# Side-chain replacements in a nanobody against a Pseudomonas PAAR protein

This site on the zinc-binding Pro-Ala-Ala-Arg (PAAR) domain-containing protein of Pseudomonas, a type VI secretion component, places a nonpolar patch beside a stretch rich in lysine and arginine. A binder has to cover the first while accommodating the charges and backbone polar groups of the second. All structures and binding outcomes here come from computational prediction, and none has been measured.

Target sequence: MTYVVREGDSTTTGGVVLSASGSHMWEDRRLARMGDPVWCELCAQVGFIAQGNPTFIDELVAVATHGQAVRCGCADGTHHLIASQDQLQADMEATIDIPKDMAEKARKRAKHMTRARRKSHEPLA

Starting nanobody (VHH): EVQLVESGGGLVQAGGSLRLSCVASGIILEDYEIAWYRQPPGNERDWVATIVGDVTFYADSVKGRFTVSRDNAKNTLYLQMNSLEPEDTATYYCWDNDNKIWGQGTLVTVSS

Here is the predicted structure of the unmutated complex.
């Protein structure tokens, strides 16, 4: 599925997209992109969107689509995004990954975004 | 050197309330992912709550009863525990998930 993921969308571990960096909104929620922070309910940690769809690029960063992976404290393959809308789509199914050697930098950026979130959003859950 | 020091534990009757404190040194709590965990006697540590910036998360078992807050001027994290039950009896720990540092713990005993 190529449905675009947005800020506030749920995940397969009971988590949520905490903040989204996209330059556009769809139905009042900002588009999520690679590296954006995600809460993981299963391991109780802030993770990040580890994949994006390269057929939808927003200001040089791939937008995240349904089923793409989140990296958190759980084993690889455990945590995936769930899109809440079925209208805005990427052109085709395609996936790129944040390289493992960039994961530490991506995690630090995601935590920084989470701290900054407080000024623009309602409390989650 | 990063240090976390918990305090405020004690004996309380079921239905009562207690507020725990976690004082940090060597870090500014506002900038880090900080959590409360608890270890019931003879059991593993269980996650209780997490705060990142001003965003908070709670385990299902404590939602609606426990509240995390932070006093930035005192660099102190709080856990307000209301409607306490005997199952809440545990040693409570503050955890810095960024630096991987535990506090020493503070014991909470809830009597019926």

Numbering is sequential along each chain and follows no antibody scheme. Initially, the nanobody's W47, T50 and F57 lie against target W39. Its E33 and D98 form salt bridges with K111 on a target helix, and its D54 pairs with target R118. Each candidate carries nanobody replacements and is compared with the current lead, at first the starting design.

## 1. E33Q/N97Q

The E33Q/N97Q candidate scores below the starting design and is dropped. In CDR1, E33 rests on target V46 and pairs with target K111, while N97 in CDR3 only grazes target Q45 and K111. The replacements remove a charge and lengthen an amide side chain. The resulting complex cannot be modelled reliably, and their effects cannot be separated.

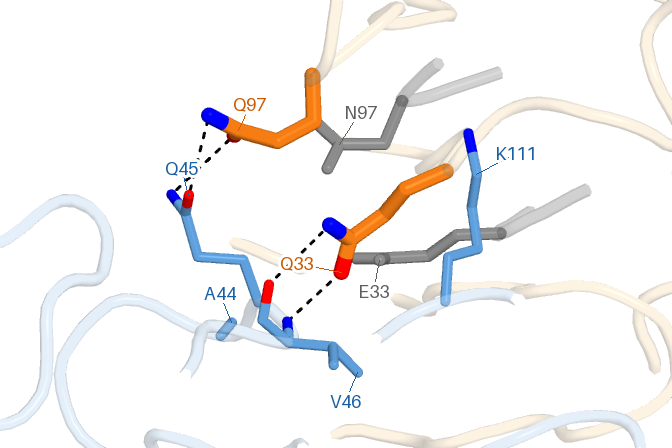
E33Q/N97Q near target A44, Q45, V46 and K111, with old side chains gray, new ones orange and target residues blue. In every panel, a dashed line is a polar contact in that particular model; the text goes by what most predictions agree on, which may be fewer bonds.

## 2. V55L/Y58W

With V55L/Y58W in CDR2, predicted affinity is essentially unchanged, and the starting design stays. V55 only brushes target T114 and R117, whereas leucine reaches far enough to lie against R117. W58 remains as marginal to target E41 as the tyrosine it replaces. The added bulk brings no evident benefit.

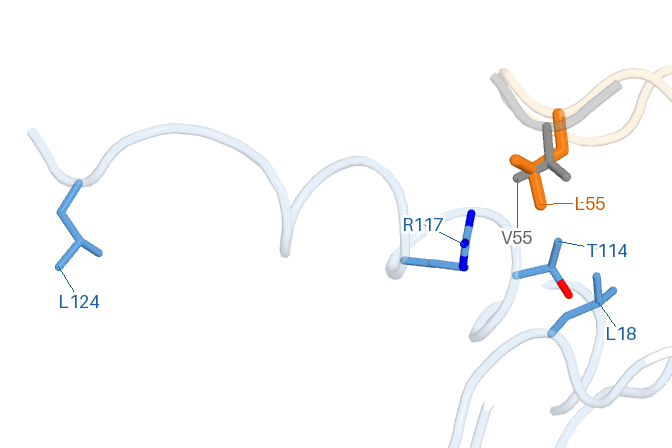
V55L near target L18, T114, R117 and L124.

## 3. E30D/G53P/F57L

E30D/G53P/F57L is expected to be a much weaker binder and is discarded. E30 and G53 have only glancing contact with target R115, but F57 covers target L18 and W39. No dependable binding pose emerges. Losing the aromatic ring could be responsible, as could the backbone constraint that proline imposes on CDR2.

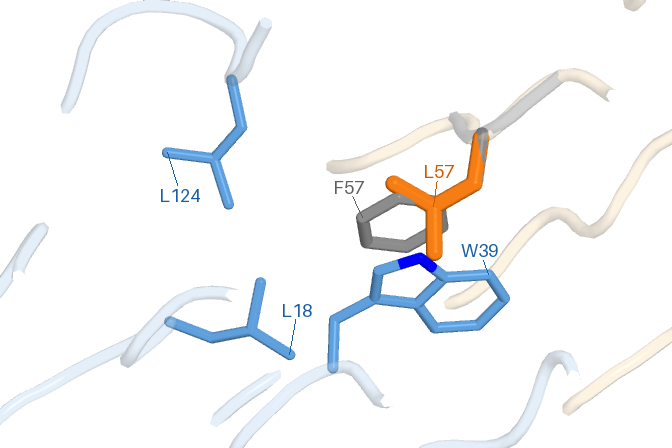
F57L near target L18, W39 and L124, with the variant laid onto the earlier design's pose.

## 4. Y32D/E33Q

Y32D/E33Q scores far above the starting design and becomes the current lead. Y32 hardly reaches target R115, whereas D32 forms a salt bridge with target K111. Q33 gives up the glutamate's bridge to that lysine, stays against target V46 and hydrogen-bonds to its backbone.

The pose shifts as well. The nanobody's D31 backbone now bonds to target K111, T50 bonds to the backbone of target A44, and F57 extends onto target V46, while D54 no longer lies against target R118. Moving the negative charge along CDR1 may let the nanobody settle closer to the target strand. E33Q also appears in candidate 1, so its value may depend on the accompanying replacement.

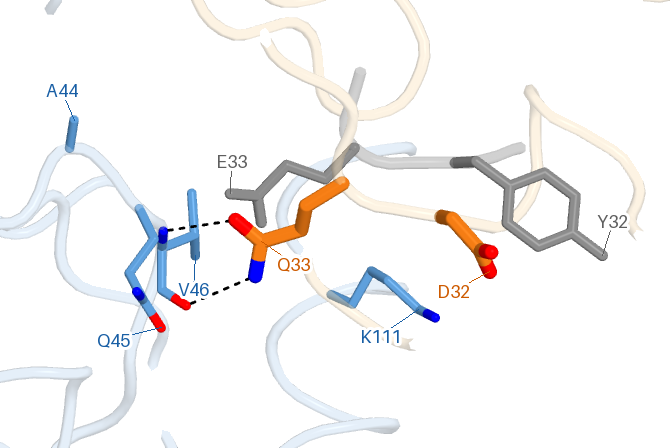
Y32D/E33Q near target A44, Q45, V46 and K111.

## 5. F57W/D98N

Predicted affinity is far lower for F57W/D98N, which is not retained. In the current lead, F57 spans target L18, W39 and V46, and D98 forms salt bridges with target R107 and K111. The candidate has no trustworthy pose. Tryptophan may crowd the nonpolar patch, and asparagine lacks the charge for those bridges, so either could account for the loss.

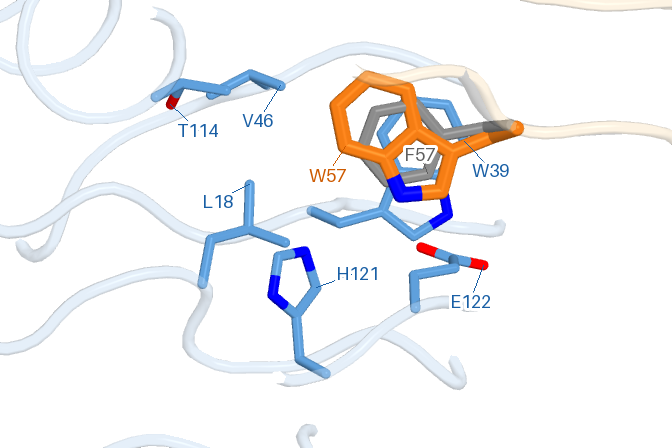
F57W near target L18, W39, V46 and T114, with the variant laid onto the earlier design's pose.

## 6. Y58F

The Y58F candidate is expected to be a stronger binder and takes over as the current lead. Neither tyrosine nor phenylalanine at this CDR2 position touches the target consistently. Nearby, the nanobody's V52 gains contact with target K111. Any effect of removing the hydroxyl is presumably indirect, and the contacts do not establish a mechanism.

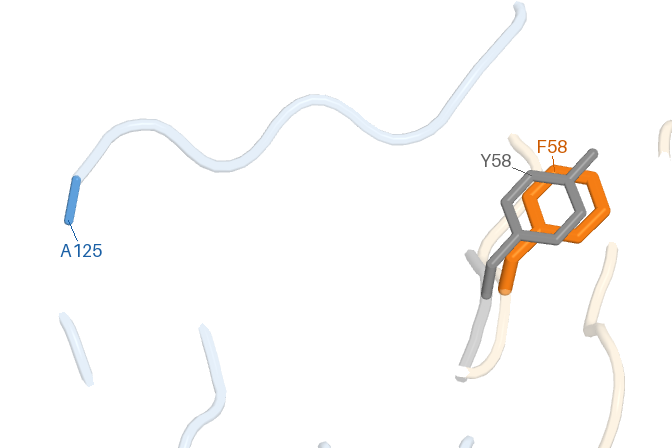
Y58F near target A125.

## 7. D54E

D54E scores below the current lead and is set aside. The replacement keeps the negative charge and adds a methylene group. Neither side chain has a stable target contact in this background, so the interface does not explain the decline.

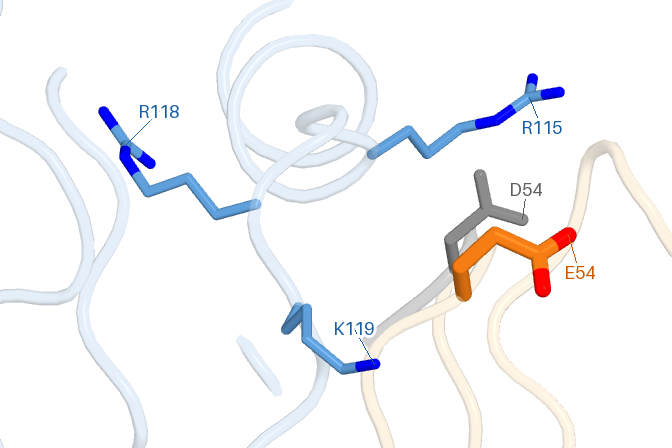
D54E near target R115, R118 and K119.

## 8. I34M

I34M leaves predicted affinity about level, and the current lead stands. This CDR1 position makes no lasting target contact as isoleucine or methionine, consistent with a neutral exchange of similarly sized nonpolar side chains.

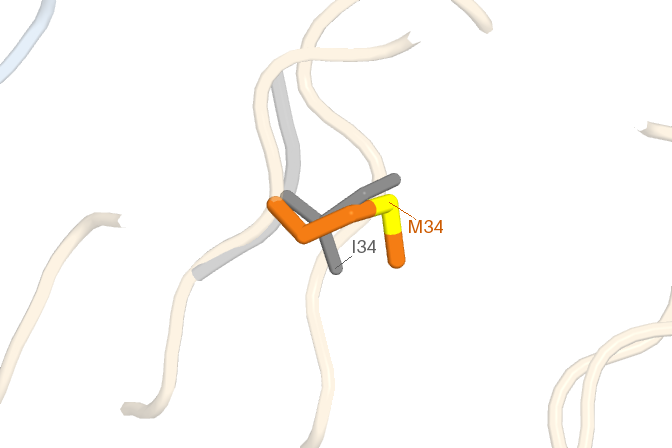
I34M, with no target residue close enough to be drawn.

## 9. I34M/G53N/F58Y

Predicted affinity is higher for I34M/G53N/F58Y, and all three replacements pass into the current lead. G53 only skims target R115, but asparagine hydrogen-bonds to the backbone of target K111 and T114, where the helix gives way to a loop. The nanobody's V55 gains contact with target R115, while D31 loses a salt bridge to it.

Positions 34 and 58 still have no steady target contact. Because I34M alone is neutral and F58Y undoes an earlier gain, G53N is the likeliest contributor, although it is not tested alone.

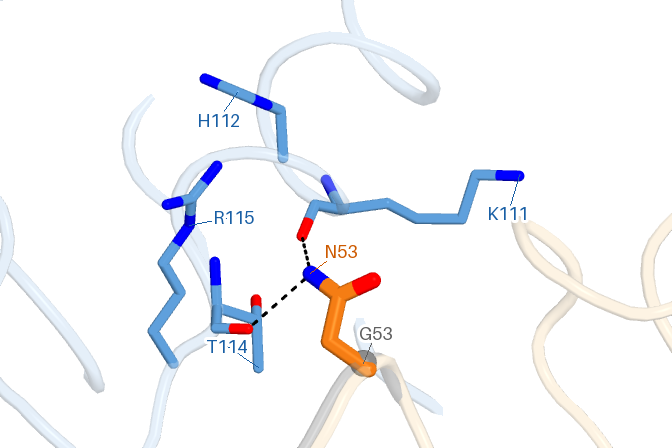
G53N near target K111, H112, T114 and R115.

## 10. D31E

The D31E candidate scores about the same as the current lead and is not adopted. Position 31 in CDR1 hydrogen-bonds to target K111 through its own backbone. Glutamate preserves that bond, which probably explains why the extra length matters little.

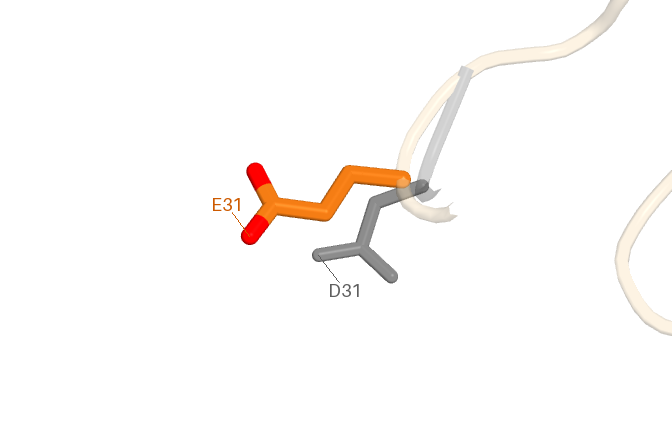
D31E, with no target residue close enough to be drawn.

## 11. D31Y

For D31Y, predicted affinity is comparable to that of the current lead, which is kept. The backbone bond to target K111 survives the exchange of a small acid for a large neutral ring. This suggests that the side chain here contributes little to the interface.

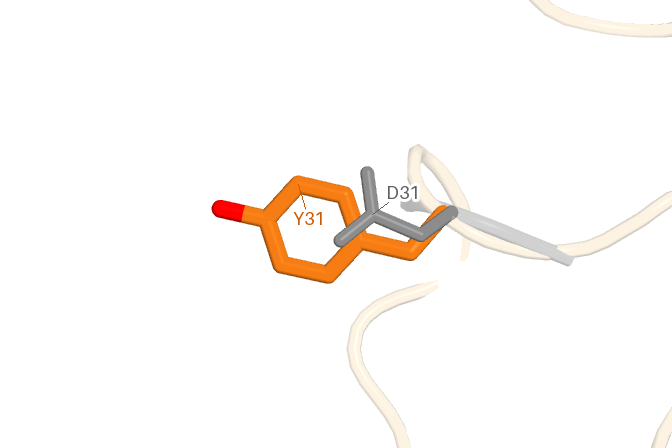
D31Y, with no target residue close enough to be drawn.

## 12. D32F/V52W/D54W

D32F/V52W/D54W scores far below the current lead and is rejected. In that lead, D32 only grazes target K111, V52 sits among target V46, K111 and T114, and D54 rests on target A116 and bonds to its backbone. No reliable complex is obtained. The large rings may not fit, and the loss of two acids beside a basic surface may also matter.

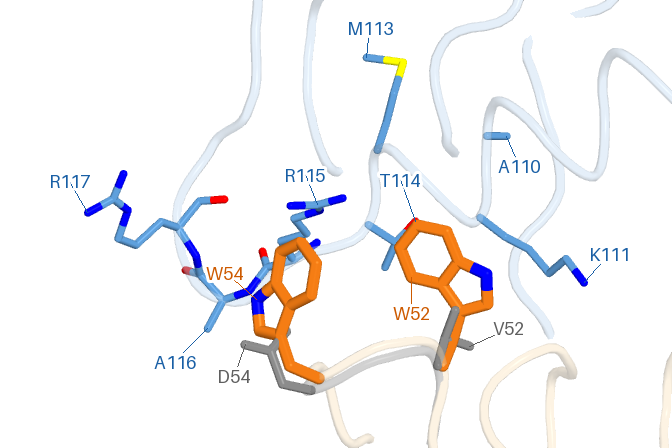
V52W/D54W near target K111, T114, R115 and A116, with the variant laid onto the earlier design's pose.

## 13. F57H

F57H is expected to be a much weaker binder and is not carried forward. Phenylalanine covers target L18, W39 and V46, whereas histidine keeps only W39. As the sole change, it ties the loss to position 57. The smaller, more polar ring appears unable to span this nonpolar patch.

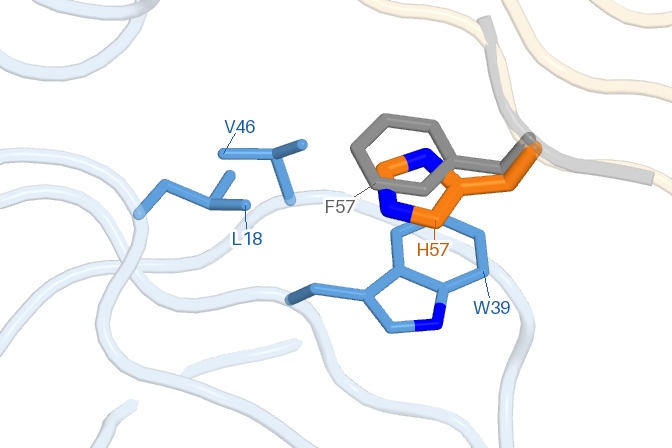
F57H near target L18, W39 and V46.

## 14. T50L/D54E

With T50L/D54E, predicted affinity is much lower, and the current lead remains. T50 in CDR2 both touches target W39 and hydrogen-bonds to the backbone of target A44, while D54 bonds to the backbone of target A116. The candidate's placement is too uncertain to interpret. Leucine is larger than threonine and has no hydroxyl, but D54E is unfavorable by itself in candidate 7, so both may contribute.

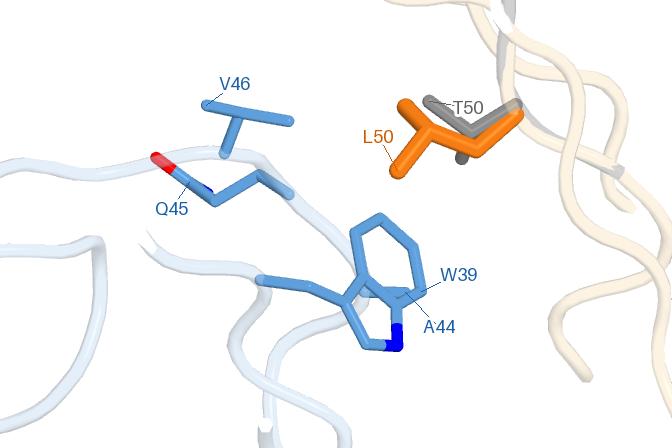
T50L near target W39, A44, Q45 and V46, with the variant laid onto the earlier design's pose.

## 15. V52I

V52I scores below the current lead and is dropped. Isoleucine retains the valine's contacts with target V46, K111 and T114, but the nanobody's Q33 trades its contact with target K111 for one with Q45. The extra carbon may displace this neighbor in an already filled space.

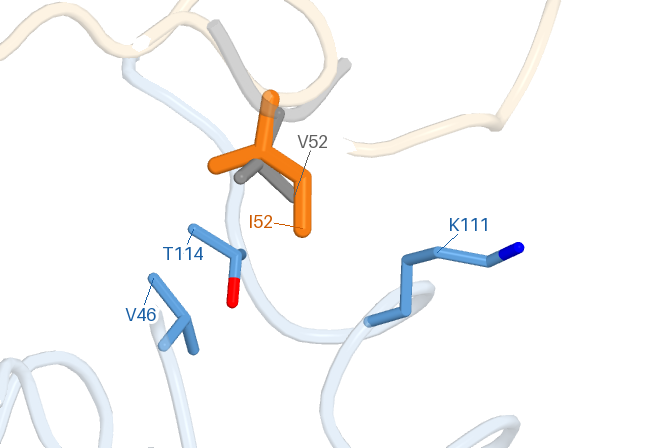
V52I near target V46, K111 and T114.

## 16. D54Q/F57V

Predicted affinity is far lower with D54Q/F57V, so neither replacement is kept. Q54 loses the aspartate's hold on target A116 and only brushes target T114. V57 touches target W39 but misses L18 and V46. The nanobody's N53 also switches a backbone partner from target K111 to H112, and Q33 moves from target K111 to Q45. The reduced nonpolar coverage resembles F57H, though D54Q may add to the loss.

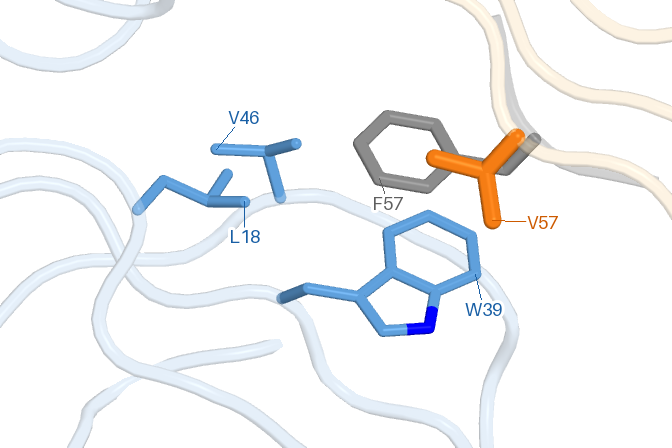
F57V near target L18, W39 and V46.

## 17. D54P/F57Y

D54P/F57Y is expected to be a far weaker binder, leaving the current lead in place. Its pose is unresolved. Proline removes the acid at target A116 and restricts the CDR2 backbone, while tyrosine brings a hydroxyl to the ring that covers target L18, W39 and V46. Either change could disrupt the fit.

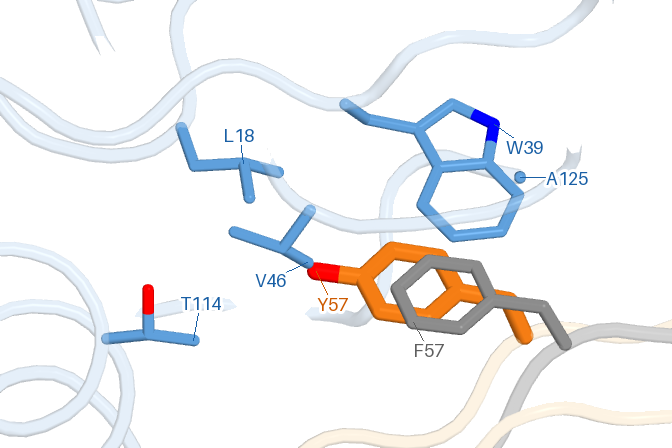
F57Y near target L18, W39, V46 and T114.

## 18. Q33E/N53G/F57L

The Q33E/N53G/F57L candidate scores far below the current lead and is discarded. E33 keeps the backbone bond to target V46 but lies against target Q45 in place of K111. G53 loses the asparagine's bonds to target K111 and T114, and L57 retains only target W39.

The pose shifts, breaking the nanobody's contacts from T50 to target A44, V55 to target R115 and N97 to target Q45. The disruption is too widespread to assign to one replacement.

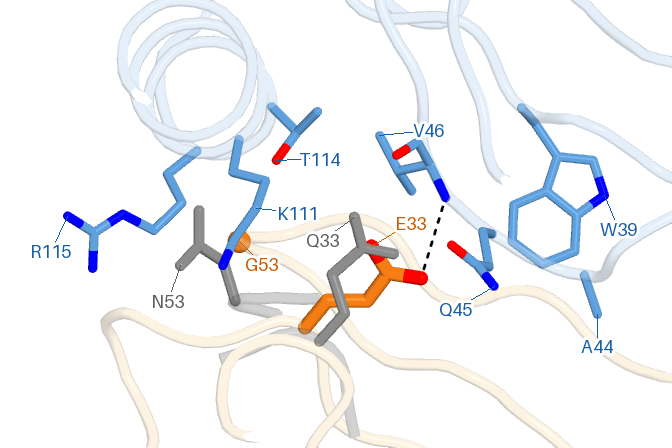
Q33E/N53G near target Q45, V46, K111, T114 and R115.

## 19. D31F/N53D/V55D

D31F/N53D/V55D has a much lower predicted affinity and is not adopted. F31 preserves the backbone bond to target K111, but D53 loses both of the asparagine's backbone partners, target K111 and T114. Unlike an amide, a carboxylate cannot donate hydrogen bonds to backbone carbonyls, which may explain this.

D55 gains hydrogen bonds to target T114 and the R115 backbone, yet no longer packs against R115 or A116. The nanobody's V52 also loses target T114. Added negative charge does not appear to compensate, even beside this basic loop.

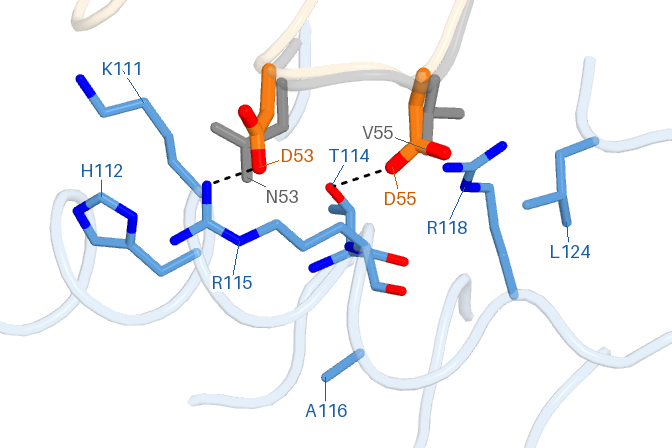
N53D/V55D near target K111, T114, R115 and A116.

## The resulting design and what the target favors

The best design is candidate 9, which differs from the start by Y32D/E33Q/I34M/G53N. It scores far above the starting nanobody, and its interface is predicted with confidence.

Final nanobody: EVQLVESGGGLVQAGGSLRLSCVASGIILEDDQMAWYRQPPGNERDWVATIVNDVTFYADSVKGRFTVSRDNAKNTLYLQMNSLEPEDTATYYCWDNDNKIWGQGTLVTVSS

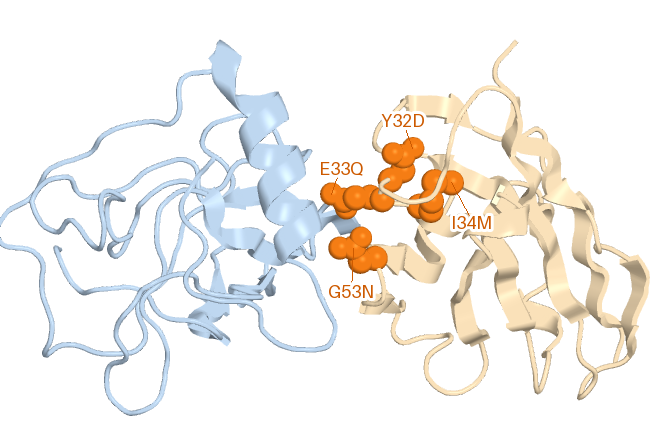
The final complex, with the target pale blue, the nanobody pale orange and side chains that differ from the start as orange spheres.

The predictions favor phenylalanine at nanobody position 57, spanning target L18, W39 and V46, supported by framework W47 against target W39 and A44. Every candidate that replaces F57 scores far lower, although only histidine is tested alone. Position 52 favors a compact valine among target V46, K111 and T114, and V55 lies along the target loop from T114 to A116.

Around this core, the predictions favor polar side chains that reach the target's backbone: Q33 to target V46, T50 to target A44, N53 to target K111 and T114, and D54 to target A116. In CDR3, N97 bonds to target Q45, and the acidic D98 pairs with target R107 and K111. D32 with Q33 is favored over the starting pair, although D32 ends with little direct contact. Positions 31 and 34 tolerate the replacements tested singly.

The changes to avoid are a smaller or more polar side chain at 57, extra bulk at 52 and a longer acid at 54. Evidence from combined replacements also argues against leucine at 50 and against new acids at 53 and 55, despite the target's positive charge.